Interviewer: The surface in question is a mostly helical patch on a bacterial PadR family transcriptional regulator, and the binder covering it is an antibody Fv, numbered sequentially along each chain.

Target: MYYPIPSPVIEFLVLGIVAEQDSYGYEISQTLKLLTPIKESTLYPILKKMELSAYLETYSEAHQGRQRKYYRRTTLGSQQFTYLEEEWLRYSAAILDMAKGRLKK

Starting design: VH: QVQLVQSGAEVKKPGASVKVSCKAFGYTRRNSRSHWVRQAPGQGLEWVGWILPNEGFTNYAQKFQGRVTMTRDTSISTAYMELSRLRSDDTAVYYCARNLLFFFPLGIWGQGTMVTVSS VL: DIQMTQSPSSVSASVGDRVTIACRASESVYTVVNWYQQRPGKAPQLLIYANYLLQSGVPSRFSGSGSGTDFTLTINSLQPEDFATYYCQQFRNGQATFGGGTKLEIK

The two are predicted to dock like this:
């Protein structure tokens, strides 16, 4: 990915990823790496912030013989996702419009 | 290739309820919103609401609050819309539609279900 | 409340003509608009999303433009299959809103 991906966009992506299926931190990081090189040292503070903000909740479960901390999207997380979806569409349209000399007040 | 197939036409009397189904076929992301949009004869499109299939969260247009209930059965990939206390101006084609995976547009539409409310 | 005002409500045109359809959102903040085509007796079909992006399979004679509150769908060199009704749509605060529609008729 040529452009850096800021923290709010990572939060948006995480909320989408866990909505398809509950996921754990390493699996989330591997999914994000399909789009952008992200370090666990960057991702895990974001996941902790999202848990503290009540967008995600967690539980422990065994996976492939290991205890894993799974993340699940809450009702508040789903509302935040809808908000971030709307903001992303506005953001991307405005960026393209300005770059093409079309944005007007 | 994704396809939405809806239940058949309904004729109802004022005061009754109707429940329309919408079954998804083919590959879809399971948690894309299922929307309902209606169109009275000769009129434009009117959004009714949506449901998130996995979580069951709903959002209804204010006009339909208290009269519409959206549900789903994820085991058969089917969404439902029930509209109660029907009146003649509820006569319309009711469409189900799904958001695209990464956008808000309604990219996939069912064929529509005609609901006629007459005395 | 977000309202979408679409104009004109109908337009007559000939094959080969260029047609422009306008849509205005009731608020002055930047908005994202989607466009749909509906042939008689058929479900609507997505045409343009996010103001200018063509849905897969949509011919390049269709284009979208606009920003702020004013948006435009343009059809260059009309074809017989383009005679249909067109709707704009916005999604905001978890709610969808459609314009009133523009019926494009053959002259």
């Amino acid at each position: 990915m040529y452009y850096p991906i800021p923290s709010p966009v990572i939060e948006f992506l995480v909320l989408g990823i866990v909505a398809e299926q509950d996921s754990y931190g390493y699996e989330i990081s591997q999914t994000l790496k399909l789009l952008t090189p992200i370090k666990e040292s960057t991702l895990y503070p974001i996941l902790k912030k999202m848990e503290l903000s009540a967008y995600l909740e967690t539980y422990s479960e065994a996976h492939q013989g290991r205890q894993r901390k799974y993340y699940r999207r809450t009702t508040l997380g789903s509302q935040q996702f809808t908000y971030l979806e709307e903001e992303w569409l506005r953001y991307s349209a405005a960026i393209l419009d300005m770059a093409k000399g079309r944005l007007k007040k | 290739q994704v396809q939405l197939v809806q239940s058949g036409a309904e004729v109802k009397k004022p005061g009754a309820s109707v429940k329309v189904s919408c079954k998804a076929f083919g590959y879809t992301r399971r948690n894309s919103r299922s929307h309902w949009v209606r169109q009275a004869p000769g009129q434009g499109l009117e959004w009714v609401g949506w449901i998130l299939p996995n979580e069951g969260f709903t959002n209804y247009a204010q006009k339909f609050q208290g009269r519409v209930t959206m549900t789903r059965d994820t085991s058969i990939s089917t969404a439902y819309m029930e509209l109660s206390r029907l009146r003649s101006d509820d006569t319309a084609v009711y469409y189900c539609a799904r958001n695209l995976l990464f956008f808000f547009p309604l990219g996939i539409w069912g064929q529509g279900t005609m609901v006629t409310v007459s005395s | 409340d977000i309202q979408m005002t679409q104009s004109p409500s109908s337009v007559s045109a000939s094959v080969g003509d260029r047609v422009t359809i306008a849509c205005r959102a009731s608020e002055s903040v930047y908005t994202v608009v989607n466009w749909y085509q509906q042939r008689p007796g058929k479900a609507p079909q997505l045409l343009i999303y996010a103001n200018y992006l063509l849905q897969s399979g949509v011919p390049s004679r269709f284009s979208g433009s606009g920003s702020g509150t004013d948006f435009t769908l343009t059809i260059n060199s009309l074809q017989p299959e383009d005679f249909a009704t067109y709707y704009c749509q916005q999604f905001r605060n978890g709610q969808a809103t459609f314009g009133g529609g523009t019926k494009l008729e053959i002259k």

Designer: Every structure and outcome here is computed, with no experimental confirmation. The starting design has no reliable placement on the target.

Interviewer: Would heavy-chain L52S with light-chain G94A strengthen its grip?

Designer: No, the predicted grip weakens. Neither version settles into a clear pose, so contacts cannot say why. The start remains the working design.

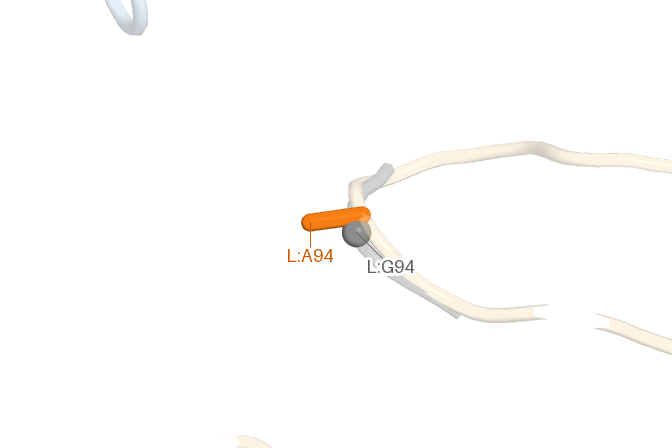
Light-chain G94A, old side chain gray and new orange, with no target residue (blue in other close-ups) near enough to draw. Here and below, any dashes link polar atoms that lie close in one sampled model; only those that persist from model to model count as bonds in the text.

Interviewer: Is binding gained or reduced with heavy-chain E55D/F103V?

Designer: Gained, in the prediction, and a definite pose appears. In CDR-H2, the shorter D55 hydrogen-bonds to target S78, while V103 in CDR-H3 makes a backbone hydrogen bond to target E85. Either could be responsible, and both carry forward.

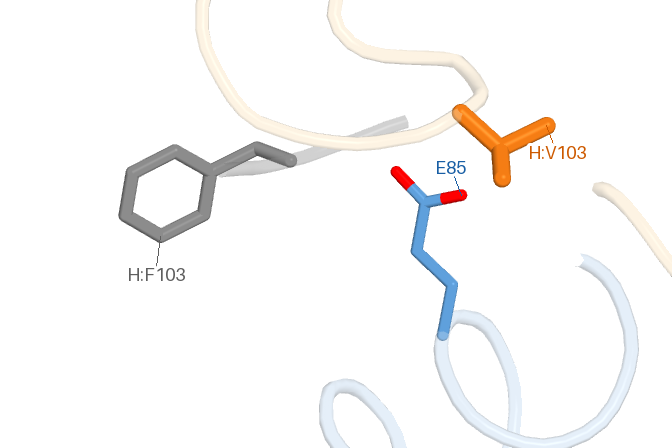
Heavy-chain F103V beside target E85.

Interviewer: Suppose heavy-chain R29S and light-chain F91S go in. What happens?

Designer: Predicted binding drops sharply. In the working design, R29 lies against target E20 and F91 against target E86. Serines are probably too small to replace that packing, and the pose becomes uncertain.

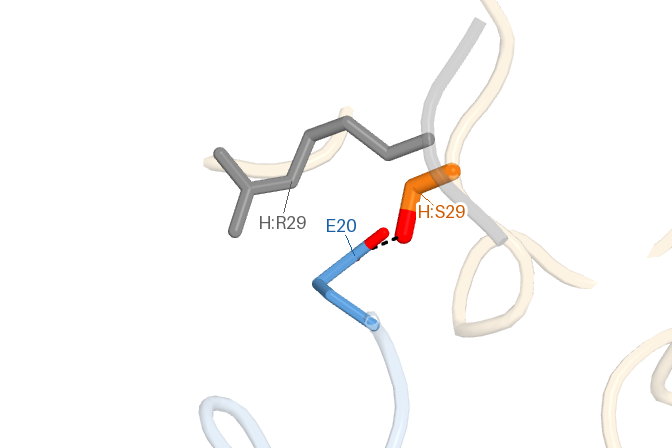
Heavy-chain R29S beside target E20.

Interviewer: Does heavy-chain N54F/F102Y push affinity up or down?

Designer: Neither direction, as modelled. F54 packs against target A19 and R73 but gives up asparagine's hydrogen bonds to both. Y102 only grazes target E85, where phenylalanine rests on F12 and E85, and heavy-chain F57 loses target S78. Gains and losses may cancel, and neither mutation is kept.

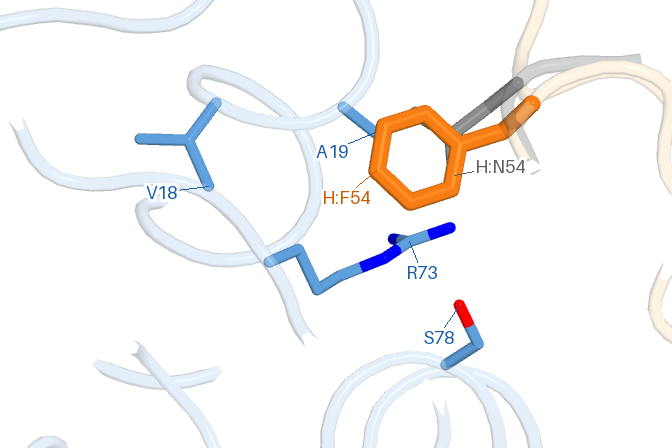
Heavy-chain N54F among target V18, A19, R73 and S78.

Interviewer: Would heavy-chain N31Y/F104H tighten the hold?

Designer: No, the predicted hold is far weaker, with no dependable pose. N31 fits against target A19 and F81 and hydrogen-bonds to E20 and R73, whereas F104 merely brushes target E86. Tyrosine may be too bulky there, though this round cannot separate the two mutations.

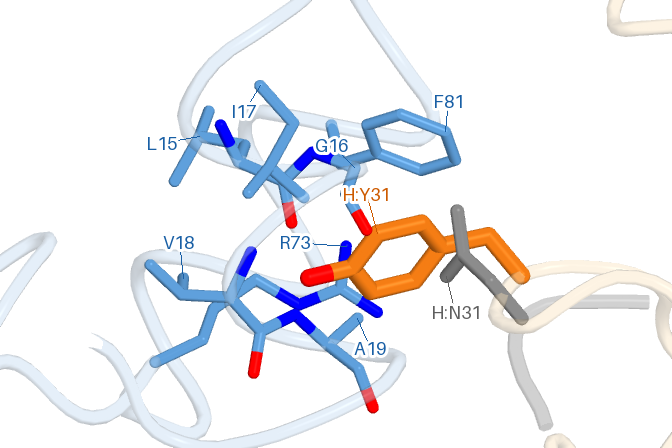
Heavy-chain N31Y with nearby target residues, including A19, R73 and F81.

Interviewer: Is binding gained or reduced by heavy-chain R29K with light-chain T31I/Y52V?

Designer: Greatly reduced, by prediction, and the placement is unclear. Beforehand, R29 meets target E20, Y52 meets target L96, and T31 has no steady partner. Lysine preserves the charge, so the loss of arginine's shape or tyrosine's ring might matter.

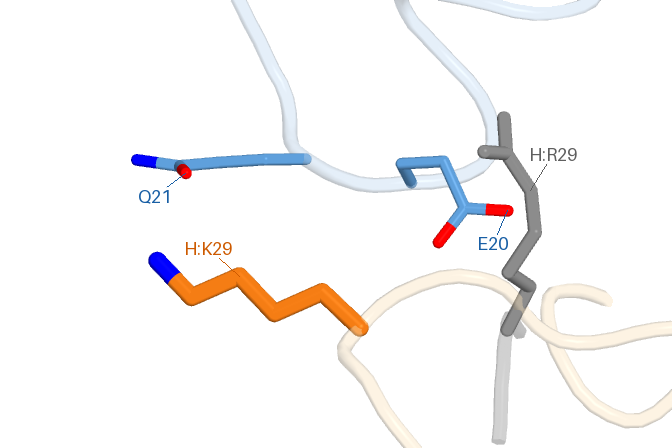
Heavy-chain R29K near target E20 and Q21.

Interviewer: What happens with heavy-chain R29D/F57S?

Designer: Computed binding decreases, and the pose is unresolved. Aspartate would put a negative charge near target E20, and serine removes a ring that covers target T75, S78 and Q79. Both are plausible costs.

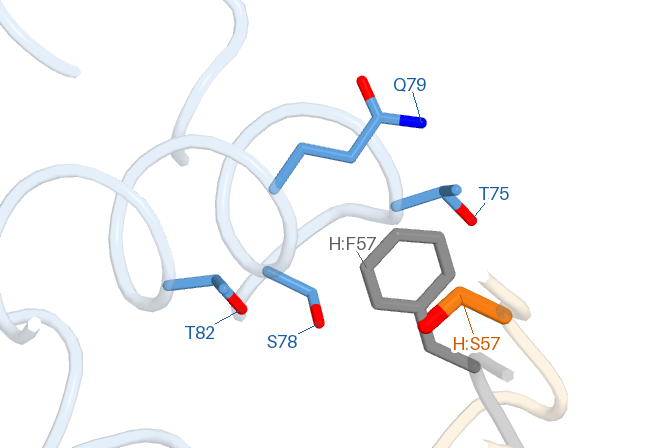
Heavy-chain F57S facing target T75, S78, Q79 and T82.

Interviewer: Which way does affinity move with heavy-chain F102L and light-chain F91S?

Designer: Far down, the prediction says, with no clear docking. Two rings go, one from target F12 and E85, the other from target E86. F91S has now featured in two large losses, suggesting its ring matters, though it never changes alone.

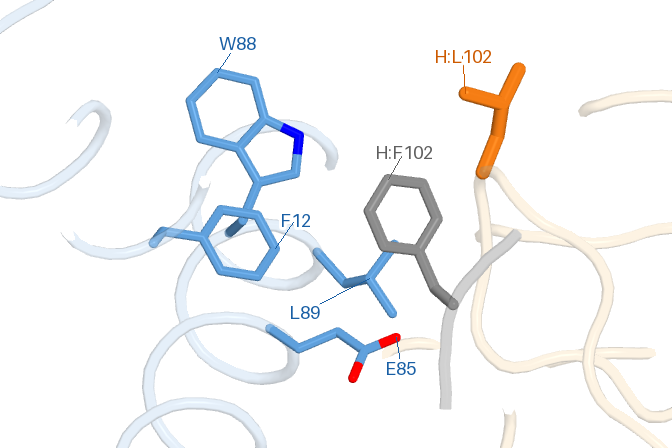
Heavy-chain F102L among target F12, E85, W88 and L89.

Interviewer: Would heavy-chain N31Y/N54Y strengthen the grip?

Designer: No, the modelled grip weakens greatly and no pose is reliable. Both asparagines touch target A19 and hydrogen-bond to R73. Since a ring at heavy-chain 54 is tolerated in the N54F round, suspicion falls more on N31Y.

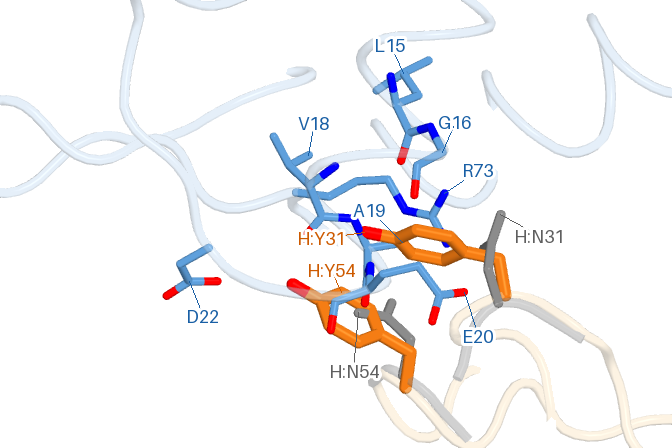
Heavy-chain N31Y/N54Y with target residues including A19, E20 and R73.

Interviewer: Is binding gained or reduced with heavy-chain N31S and light-chain R92Y/N93D?

Designer: Reduced, as computed, again without a settled pose. Serine may not reach N31's partners. R92 only skims target E86 and R90, but N93 makes a backbone hydrogen bond to that glutamate, which could repel an aspartate. The working design still carries only heavy-chain E55D/F103V.

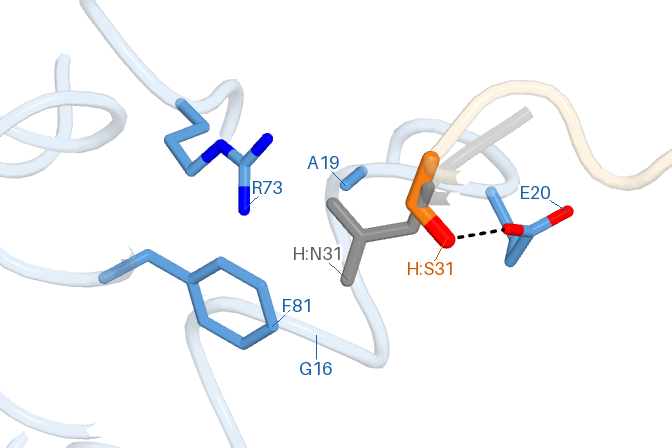
Heavy-chain N31S among target G16, A19, E20, R73 and F81.

Interviewer: Say heavy-chain L52I goes in alone. What follows?

Designer: Predicted binding increases, and the mutation is kept. Leucine and isoleucine both make only glancing contact with target R73 and S78, so the contacts don't explain it. Branching nearer the backbone might steady CDR-H2.

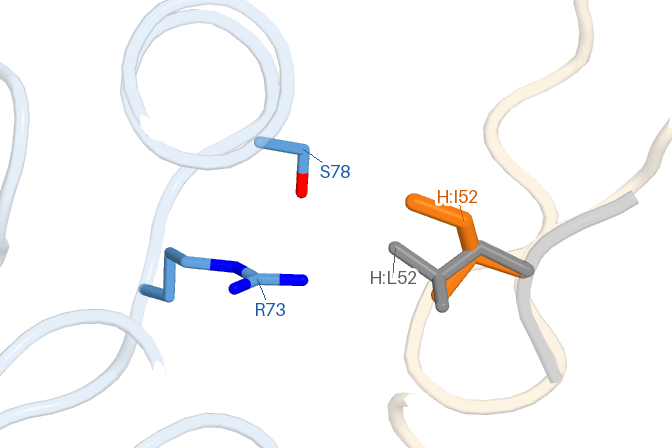
Heavy-chain L52I near target R73 and S78.

Interviewer: Does heavy-chain N54M/F57Y with light-chain V29Q send affinity up or down?

Designer: Up, in the model. Flexible M54 lies against target A19 and R73, giving up a hydrogen bond to the A19 backbone. Y57 keeps a ring over target T75, S78 and Q79. Q29, like valine, hardly reaches target R90, but neighboring light-chain Y30 now packs there. All three join the working design, with the credit unresolved.

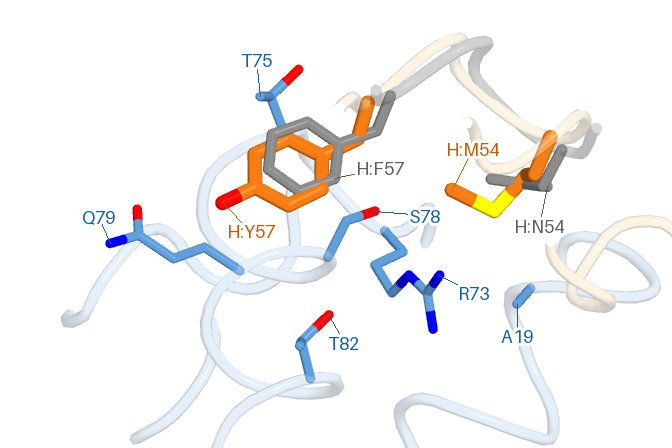
Heavy-chain N54M/F57Y against target A19, R73, T75, S78, Q79 and T82.

Interviewer: Would heavy-chain R29Y with light-chain V32T improve the hold?

Designer: No, it is expected to weaken. Y29 still meets target E20, though without a complementary charge. Polar T32 just brushes target L89 and A93, where valine packs against that leucine. Heavy-chain F102 gains target F81, but heavy-chain W50 loses target T82 and light-chain Y30 loses target R90. The losses seem to dominate.

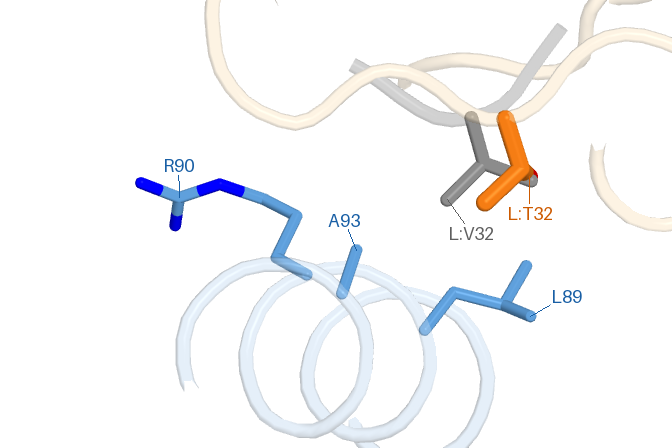
Light-chain V32T near target L89, R90 and A93.

Interviewer: Is binding gained or reduced with heavy-chain M54I/D55Q/Y57Q?

Designer: Much reduced, by prediction. Both glutamines hydrogen-bond to target S78, and Q55 adds a bond to the target R73 backbone. However, I54 keeps only target A19, Q57 packs only against target T75, and heavy-chain W50 loses target T82. Extra hydrogen bonds apparently fail to repay the lost packing, so the working design stands.

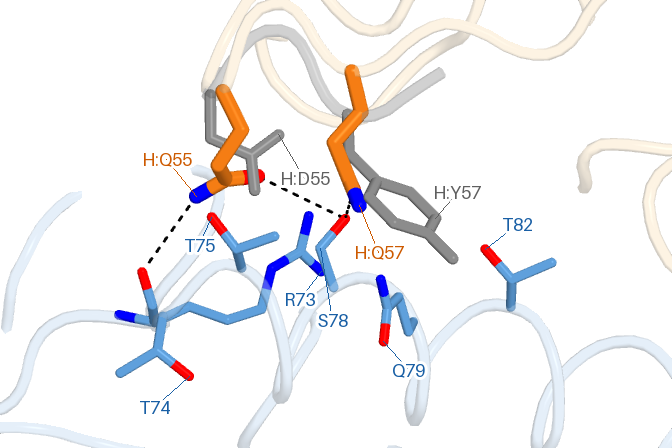
Heavy-chain D55Q/Y57Q with target residues including R73, T75, S78 and Q79.

Interviewer: What happens on introducing heavy-chain V103F and light-chain G94A?

Designer: Modelled binding increases, and both are kept. The restored phenylalanine rests on target L89, plausibly a better hydrophobic match than valine against target E85. A94 retains glycine's backbone hydrogen bond to target E86. Both residues also occur in lower-ranked designs, so context may matter, and neither earns sole credit.

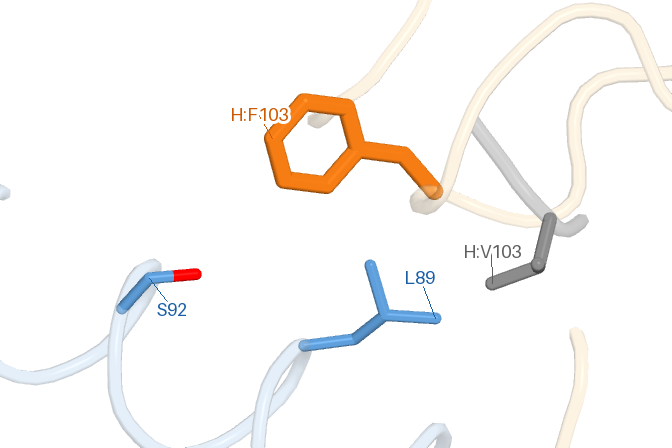
Heavy-chain V103F beside target L89 and S92.

Interviewer: Which design ranks highest overall?

Designer: The one with heavy-chain L52I/N54M/E55D/F57Y and light-chain V29Q/G94A. It is predicted to bind far better than the start, with a well-defined interface.

Its sequence: VH: QVQLVQSGAEVKKPGASVKVSCKAFGYTRRNSRSHWVRQAPGQGLEWVGWIIPMDGYTNYAQKFQGRVTMTRDTSISTAYMELSRLRSDDTAVYYCARNLLFFFPLGIWGQGTMVTVSS VL: DIQMTQSPSSVSASVGDRVTIACRASESQYTVVNWYQQRPGKAPQLLIYANYLLQSGVPSRFSGSGSGTDFTLTINSLQPEDFATYYCQQFRNAQATFGGGTKLEIK

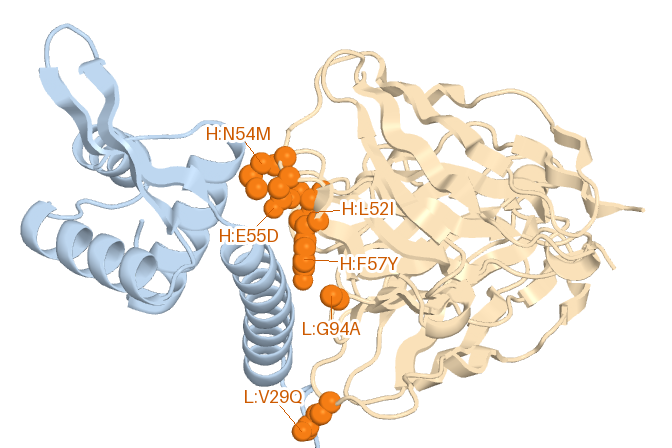
The whole final complex, target pale blue and binder pale orange, with side chains that differ from the start as orange spheres.

Interviewer: So what does this target want from a binder?

Designer: Around target A19, E20 and R73, the predictions favor heavy-chain arginines at 29 and 30 and a compact, hydrogen-bonding N31. In CDR-H2 they favor I52, the only isolated gain, with flexible M54, D55 bonding to target S78, and an aromatic ring at 57. Heavy-chain W50 covers target T82, and heavy-chain R33 forms a salt bridge with target E85.

Target L89 draws hydrophobic partners: heavy-chain F103 and F104 and light-chain V32. The backbone at light-chain 93 and 94 bonds to target E86, while light-chain Y30 packs against target A94 and L103 and light-chain Y52 hydrogen-bonds to target D97.

The predictions disfavor replacing heavy-chain R29 or N31, or trading the rings at heavy-chain 57 and light-chain 91 for smaller polar side chains, although all those warnings come from combined mutations.